User: The target is an effector-binding domain-containing protein, and the binder is a 79-residue minibinder.
Target sequence: MRFHSDELTAVRRGHLVPEQLEDWVPSACAVVAEHLRHHGIAPTGYPFARWHPLPGGVIEAEAGFPVRAPIANTGEIEASSLPAGPVLAVWHTDPDEKLPLSYHAVQDWLETEEAVATGDSWEIYHDLPTCYRVGTRIEIVQPILFPTASPHRN
Starting binder: MKKKYIKVLIMFEPNDYLVVEIDKNDPLLKELLELYKLFNERKYELEEGISDDVEEVNEIKEKIKEVIKKIDEKLKAEQ

Backbone model:
Amino acid sequence: MRFHSDELTAVRRGHLVPEQLEDWVPSACAVVAEHLRHHGIAPTGYPFARWHPLPGGVIEAEAGFPVRAPIANTGEIEASSLPAGPVLAVWHTDPDEKLPLSYHAVQDWLETEEAVATGDSWEIYHDLPTCYRVGTRIEIVQPILFPTASPHRN
Amino acid sequence: MKKKYIKVLIMFEPNDYLVVEIDKNDPLLKELLELYKLFNERKYELEEGISDDVEEVNEIKEKIKEVIKKIDEKLKAEQ
Repeated sequence: MRFHSDELTAVRRGHLVPEQLEDWVPSACAVVAEHLRHHGIAPTGYPFARWHPLPGGVIEAEAGFPVRAPIANTGEIEASSLPAGPVLAVWHTDPDEKLPLSYHAVQDWLETEEAVATGDSWEIYHDLPTCYRVGTRIEIVQPILFPTASPHRN
Repeated sequence: MKKKYIKVLIMFEPNDYLVVEIDKNDPLLKELLELYKLFNERKYELEEGISDDVEEVNEIKEKIKEVIKKIDEKLKAEQ
């Protein structure tokens, strides 16, 4: 568990179905990276994606890079941010292990620690190389709120 | 066959990356992705202390740059 500082980002957004994430995320990150390079903007970390499930099986997604200062919005690339506060970070490093098992570990931790998720998680891709997801090192970041300490323990 | 270009992000470090444009059916793409996978595996092993071979990681990085140079030269020749 760690504290995340408020973090500015440059992203491409999309409305898609879950099956599209594996192709969409690497493509979106490459588009953002090209934009930042063309404008002489250095990313401050590895690429990331964050998404929010909507009714009807649609996902509202963003993917891109953290940056030091707000970028100017275009029709394609937008300024965004990742929230400050306590976070749980879980590493997915086994290519044979299914990614949902890592999200189950997040949920198990929340239950055990009696912590509450405060927003959508995001994934940081430490070796995302291509137009498709190659997820050998993915950091899952879940913003949390620690419960008020209970005065009564049985 | 009609060429279909894609963009590929190759990141060595957050401030040391390249975006490569290549035909999705170009055999150089497979070579590039295999080298990049190897780079990430060896870099991970180095970071975890499983390996101490910094020179191997640098050699793979240089091979990746050589393949990217070939890709870029090929793309320029097509224009």
What is the site like?

Expert: It combines a helical stretch of the target, including A33, E34 and R37, with loops carrying Y46, F65, D127 and R137. The binder faces it with two strands and a helix. All structures and outcomes here are computed, not measured.

User: The starting design is the reference, which gives way to any variant that outranks it. What do the binder mutations P14->T and Y36->R do?

Expert: The variant ranks worse. In the reference, P14 rests against target G45 and Y46, and Y36 against target P129. The variant has no reliable pose, so its contacts are unknown. Losing either ring might loosen the fit.

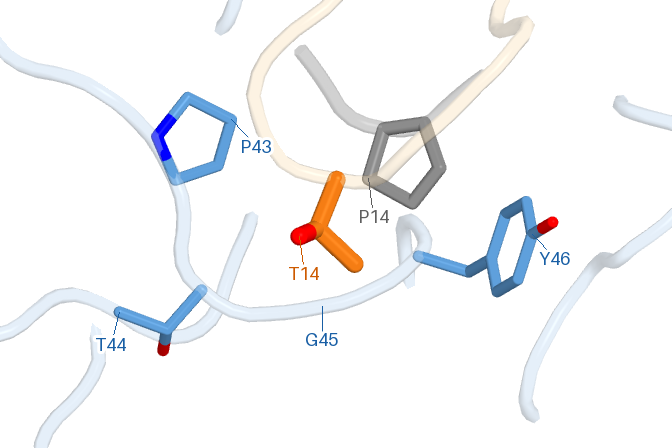
P14->T beside target P43, T44, G45 and Y46, with the old side chain gray, the new one orange and target residues blue. Only one of the repeated predictions is pictured each time, with dashes for its possible hydrogen bonds; the text counts only contacts that most of the models share.

User: What about F12->E with Y44->W?

Expert: This pair ranks worse, with no dependable placement. F12 only grazes target Y46, while Y44 lies against target R137. The added charge or the larger ring could be responsible.

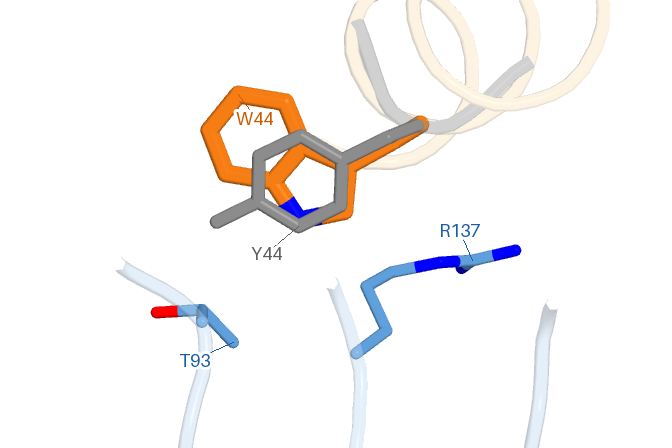
Y44->W laid onto the reference pose, with target T93 and R137.

User: And I6->F with Y17->D?

Expert: It ranks worse, and its pose is uncertain. I6 touches target C131. Y17 lies across target A33, R37 and P43 and hydrogen-bonds to the backbone of A33. Aspartate probably cannot cover that surface, though the mutation at 6 may also matter.

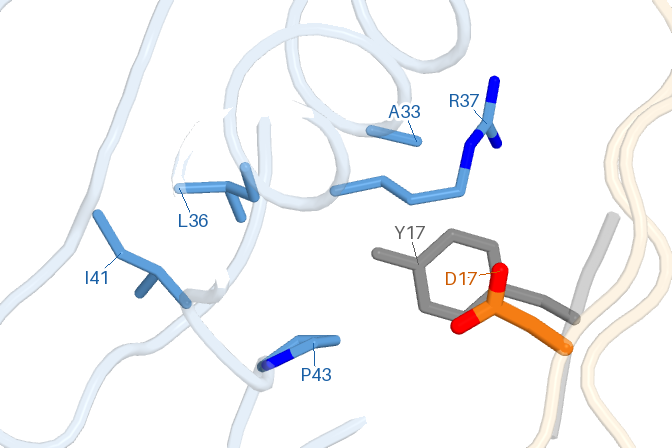
Y17->D with target A33, L36, R37, I41 and P43.

User: How does V19->N fare alone?

Expert: Worse than the reference. V19 sits against target A33 and E34, whereas the asparagine variant cannot be placed with confidence. This spot seems to prefer a nonpolar side chain, and valine also suits a strand better.

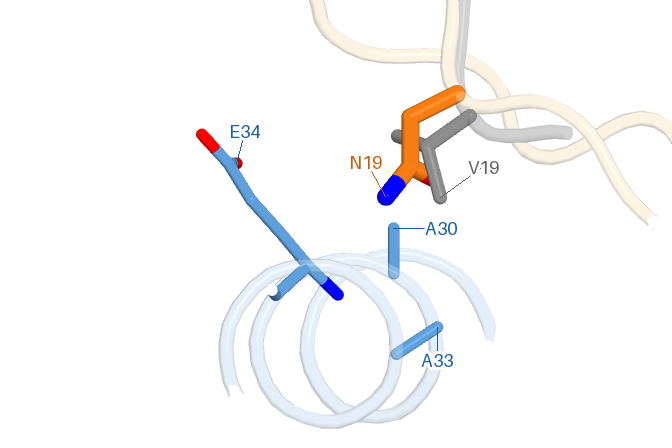
V19->N with target A30, A33 and E34.

User: The next trial pairs I10->M with N15->H.

Expert: That ranks worse and yields no trustworthy pose. I10 merely brushes target P129, as N15 does target A42 and P43, so these faint contacts do not explain the result.

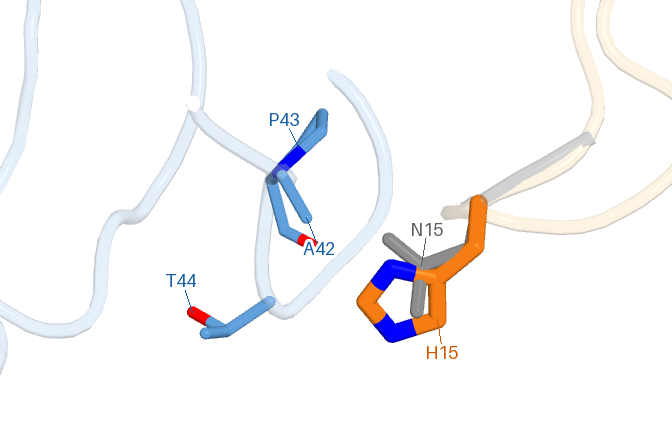
N15->H with target A42, P43 and T44.

User: What if Y44->W comes with V19->E?

Expert: The ranking is worse, and the binding geometry is unresolved. Glutamate would put a negative charge where valine meets target E34, which plausibly causes repulsion. Tryptophan against target R137 is again accompanied by another mutation, so its own effect is unknown.

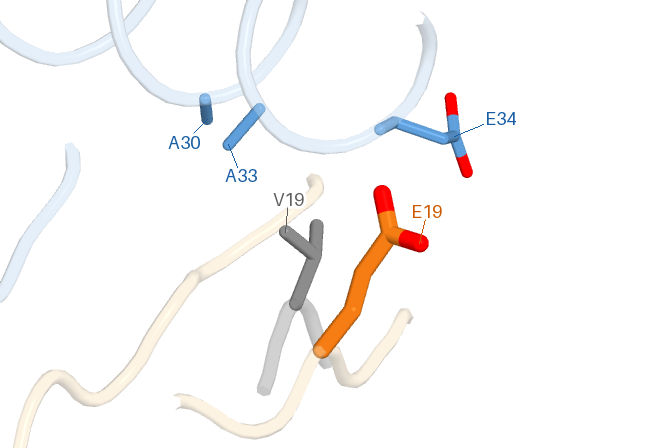
V19->E laid onto the reference pose, with target A30, A33 and E34.

User: How about Y17->V and E47->Q?

Expert: Together they rank worse, without a credible pose. Valine lacks the ring and hydroxyl that Y17 offers target A33, and glutamine lacks the charge behind E47's salt bridge to target R137. Either loss could account for it.

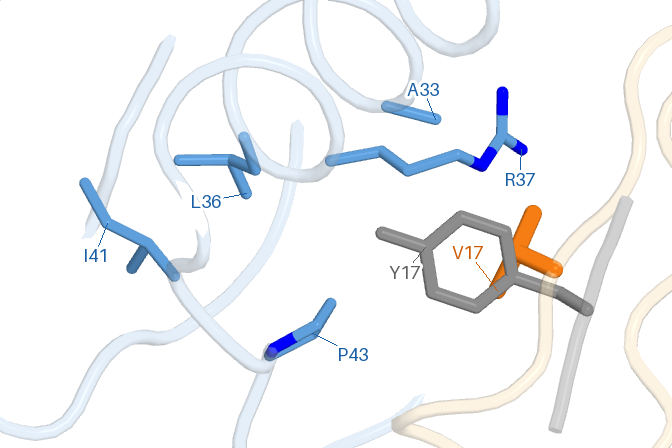
Y17->V with target A33, L36, R37, I41 and P43.

User: What does M11->K do?

Expert: It ranks worse. M11 nestles among target Y46, P47 and F65, but with lysine no convincing complex emerges. Burying a charge in that hydrophobic patch is likely costly.

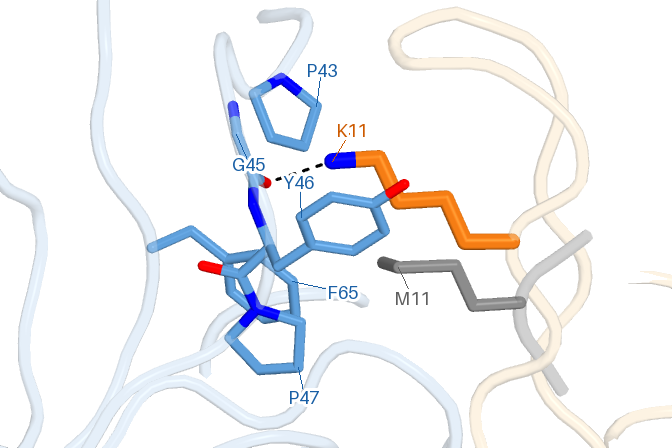
M11->K with target P43, G45, Y46, P47 and F65.

User: And I6->V with F12->H?

Expert: This variant also ranks worse, and its placement is doubtful. Valine shortens the side chain touching target C131, and histidine makes the ring near target Y46 more polar. Their effects cannot be separated.

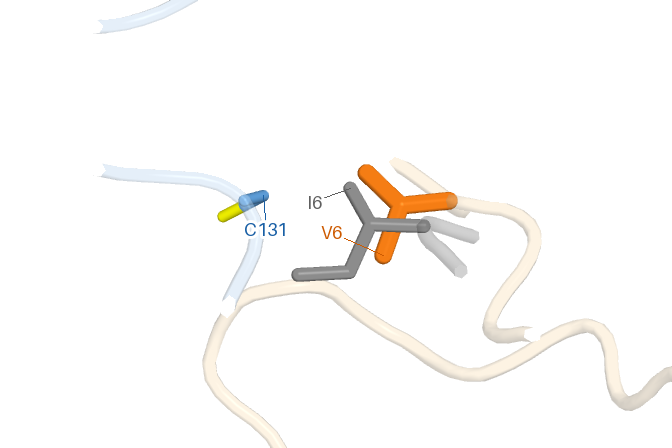
I6->V laid onto the reference pose, with target C131.

User: What happens with K7->A and E47->Q?

Expert: The result ranks worse, with no firm pose. K7 forms a salt bridge with target E34, as E47 does with target R137. Neutralizing both may remove attraction that orients the binder.

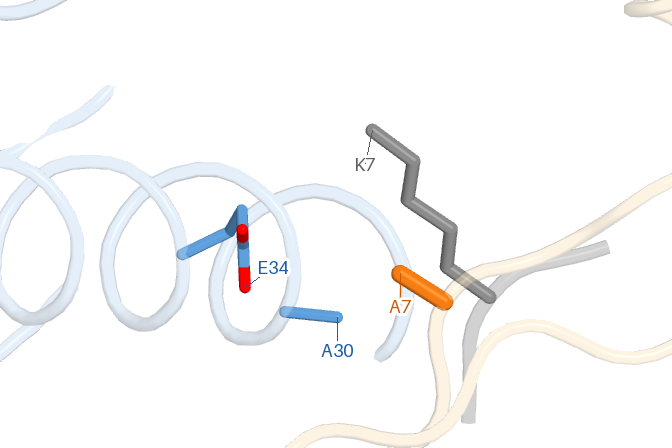
K7->A with target A30 and E34.

User: What about Y44->F with E48->D?

Expert: This ranks better and becomes the reference. Y44 lies against target R137, and F44 keeps that contact while also reaching target H126 and D127. E48 has no consistent partner, but the shorter D48 forms a salt bridge with target R137. Dropping the hydroxyl may let the ring settle closer, although either mutation could supply the gain.

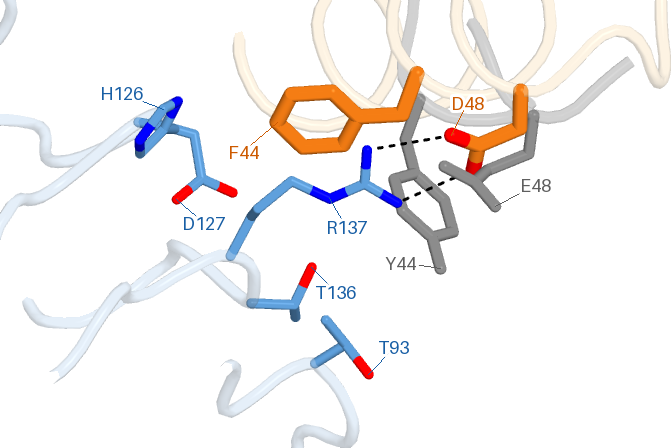
Y44->F and E48->D with target T93, H126, D127, T136 and R137.

User: On that design, what does L18->Y do?

Expert: It ranks better and is kept. L18 skims target R37, Y18 has no lasting target contact, and binder Y36 loses touch with target P129. The contacts do not explain the improvement.

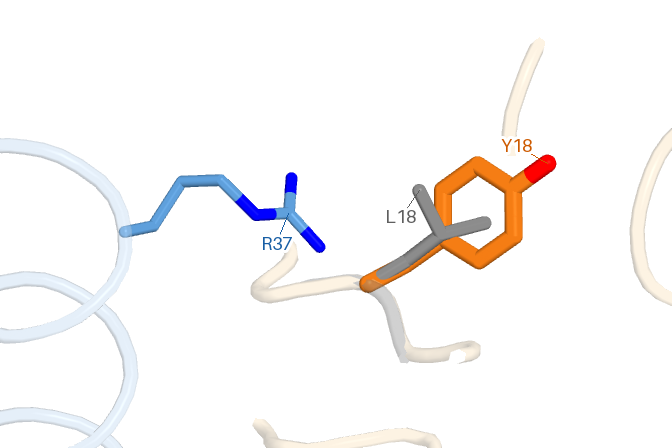
L18->Y with target R37.

User: Next come E21->H and I50->L.

Expert: The pair ranks better, so both carry forward. E21 has no stable target contact, whereas H21 hydrogen-bonds to target E34. Replacing an acid near another acid with a hydrogen-bond donor plausibly helps. Neither residue at loop position 50 holds a target contact, but an indirect contribution remains possible.

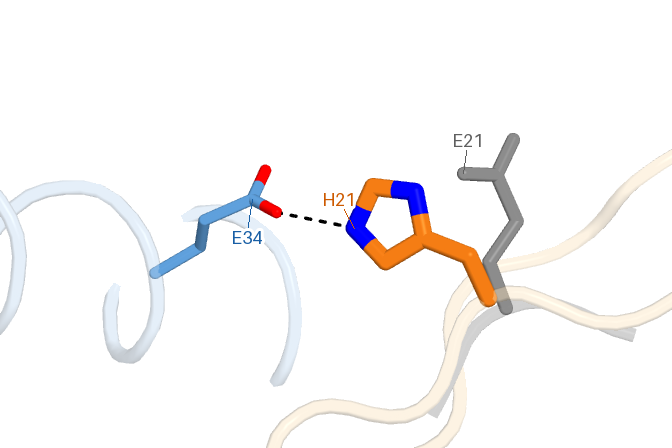
E21->H with target E34.

User: How do V8->I and D48->G fare?

Expert: They rank far worse. Isoleucine touches target T130 just as valine does. Glycine gives up the salt bridge to target R137, and binder F44 loses target H126 and D127. That points toward position 48, where glycine could also weaken the helix, but this trial does not isolate it.

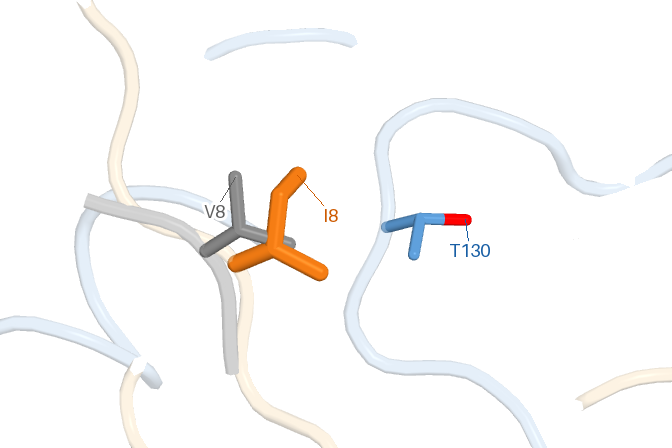
V8->I with target T130.

User: And N15->G with E45->A?

Expert: The variant ranks better and takes over as the reference. Neither position engages the target steadily before or after, so contacts offer no explanation. Glycine may ease the loop's turn, or alanine may stabilize the helix.

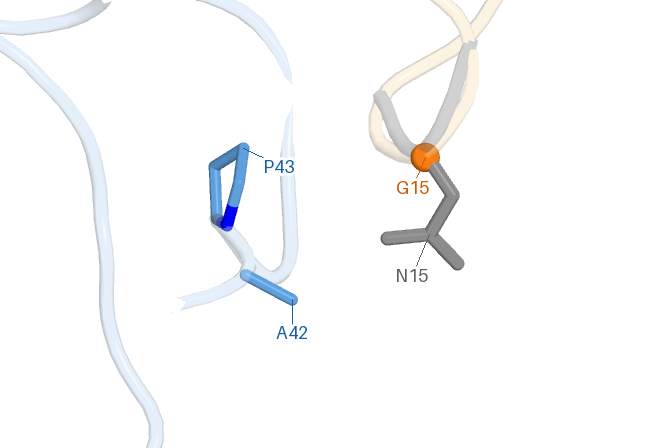
N15->G with target A42 and P43.

User: What does K7->Y do?

Expert: It ranks worse. Lysine lies against target E34 and pairs with its charge, while tyrosine only grazes target A30 and V31. Binder H21 also loses its hydrogen bond to target E34. A positive charge here seems more useful than a ring.

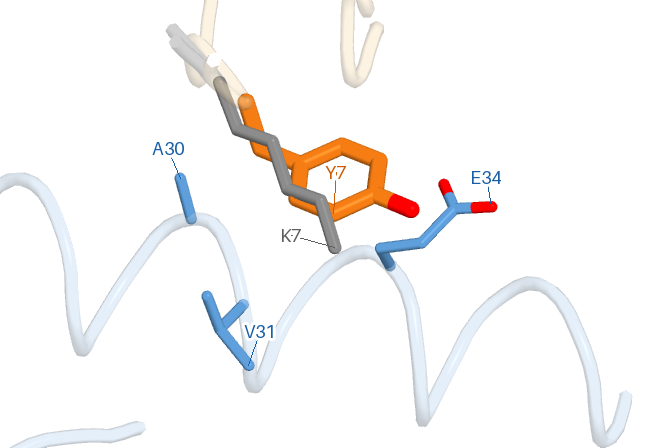
K7->Y with target A30, V31 and E34.

User: And D48->R?

Expert: That ranks far worse. The salt bridge to target R137 disappears, arginine finds no steady partner, and binder K43 loses its hydrogen bond to target Y46. Like charges probably repel and shift the helix. The loss of the same bridge with glycine also fits a preference for aspartate.

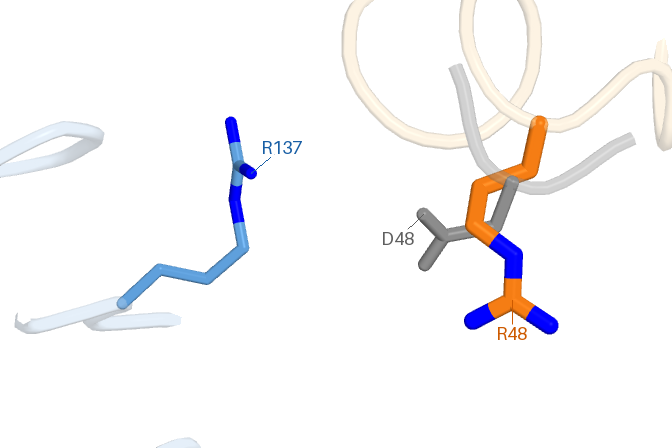
D48->R with target R137.

User: Which design is best overall?

Expert: The one carrying N15->G, L18->Y, E21->H, Y44->F, E45->A, E48->D and I50->L. It ranks far better than the start, and its interface is predicted with confidence.
Final binder: MKKKYIKVLIMFEPGDYYVVHIDKNDPLLKELLELYKLFNERKFALEDGLSDDVEEVNEIKEKIKEVIKKIDEKLKAEQ

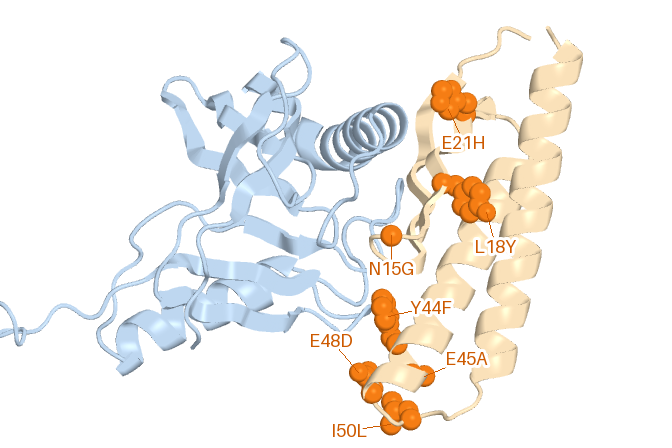
The final complex, with the target pale blue, the binder pale orange and side chains that differ from the start as orange spheres.

User: What does this target want from a binder?

Expert: The predictions favor nonpolar strand residues supported by complementary charges. Binder L9 and M11 cover target F65, with M11 and P14 against target Y46. Binder V8 meets target T130, and small, nonpolar V19 meets target A33 and E34. Binder Y17 offers a ring and hydrogen bonds along the target helix, though it is only ever mutated alongside another position.

Target E34 is best served by a positive side chain at binder position 7, apparently helped by histidine at 21. Target R137 pairs with binder acids at 47 and 48, with the clearest evidence for aspartate at 48. Nearby, binder F44 lies across target H126, D127 and R137, while binder N40 touches target D127 and binder K43 hydrogen-bonds to target Y46.

The predictions argue against lysine at 11, polar or acidic residues at 19, tyrosine in place of lysine at 7 and, most strongly, a positive charge at 48.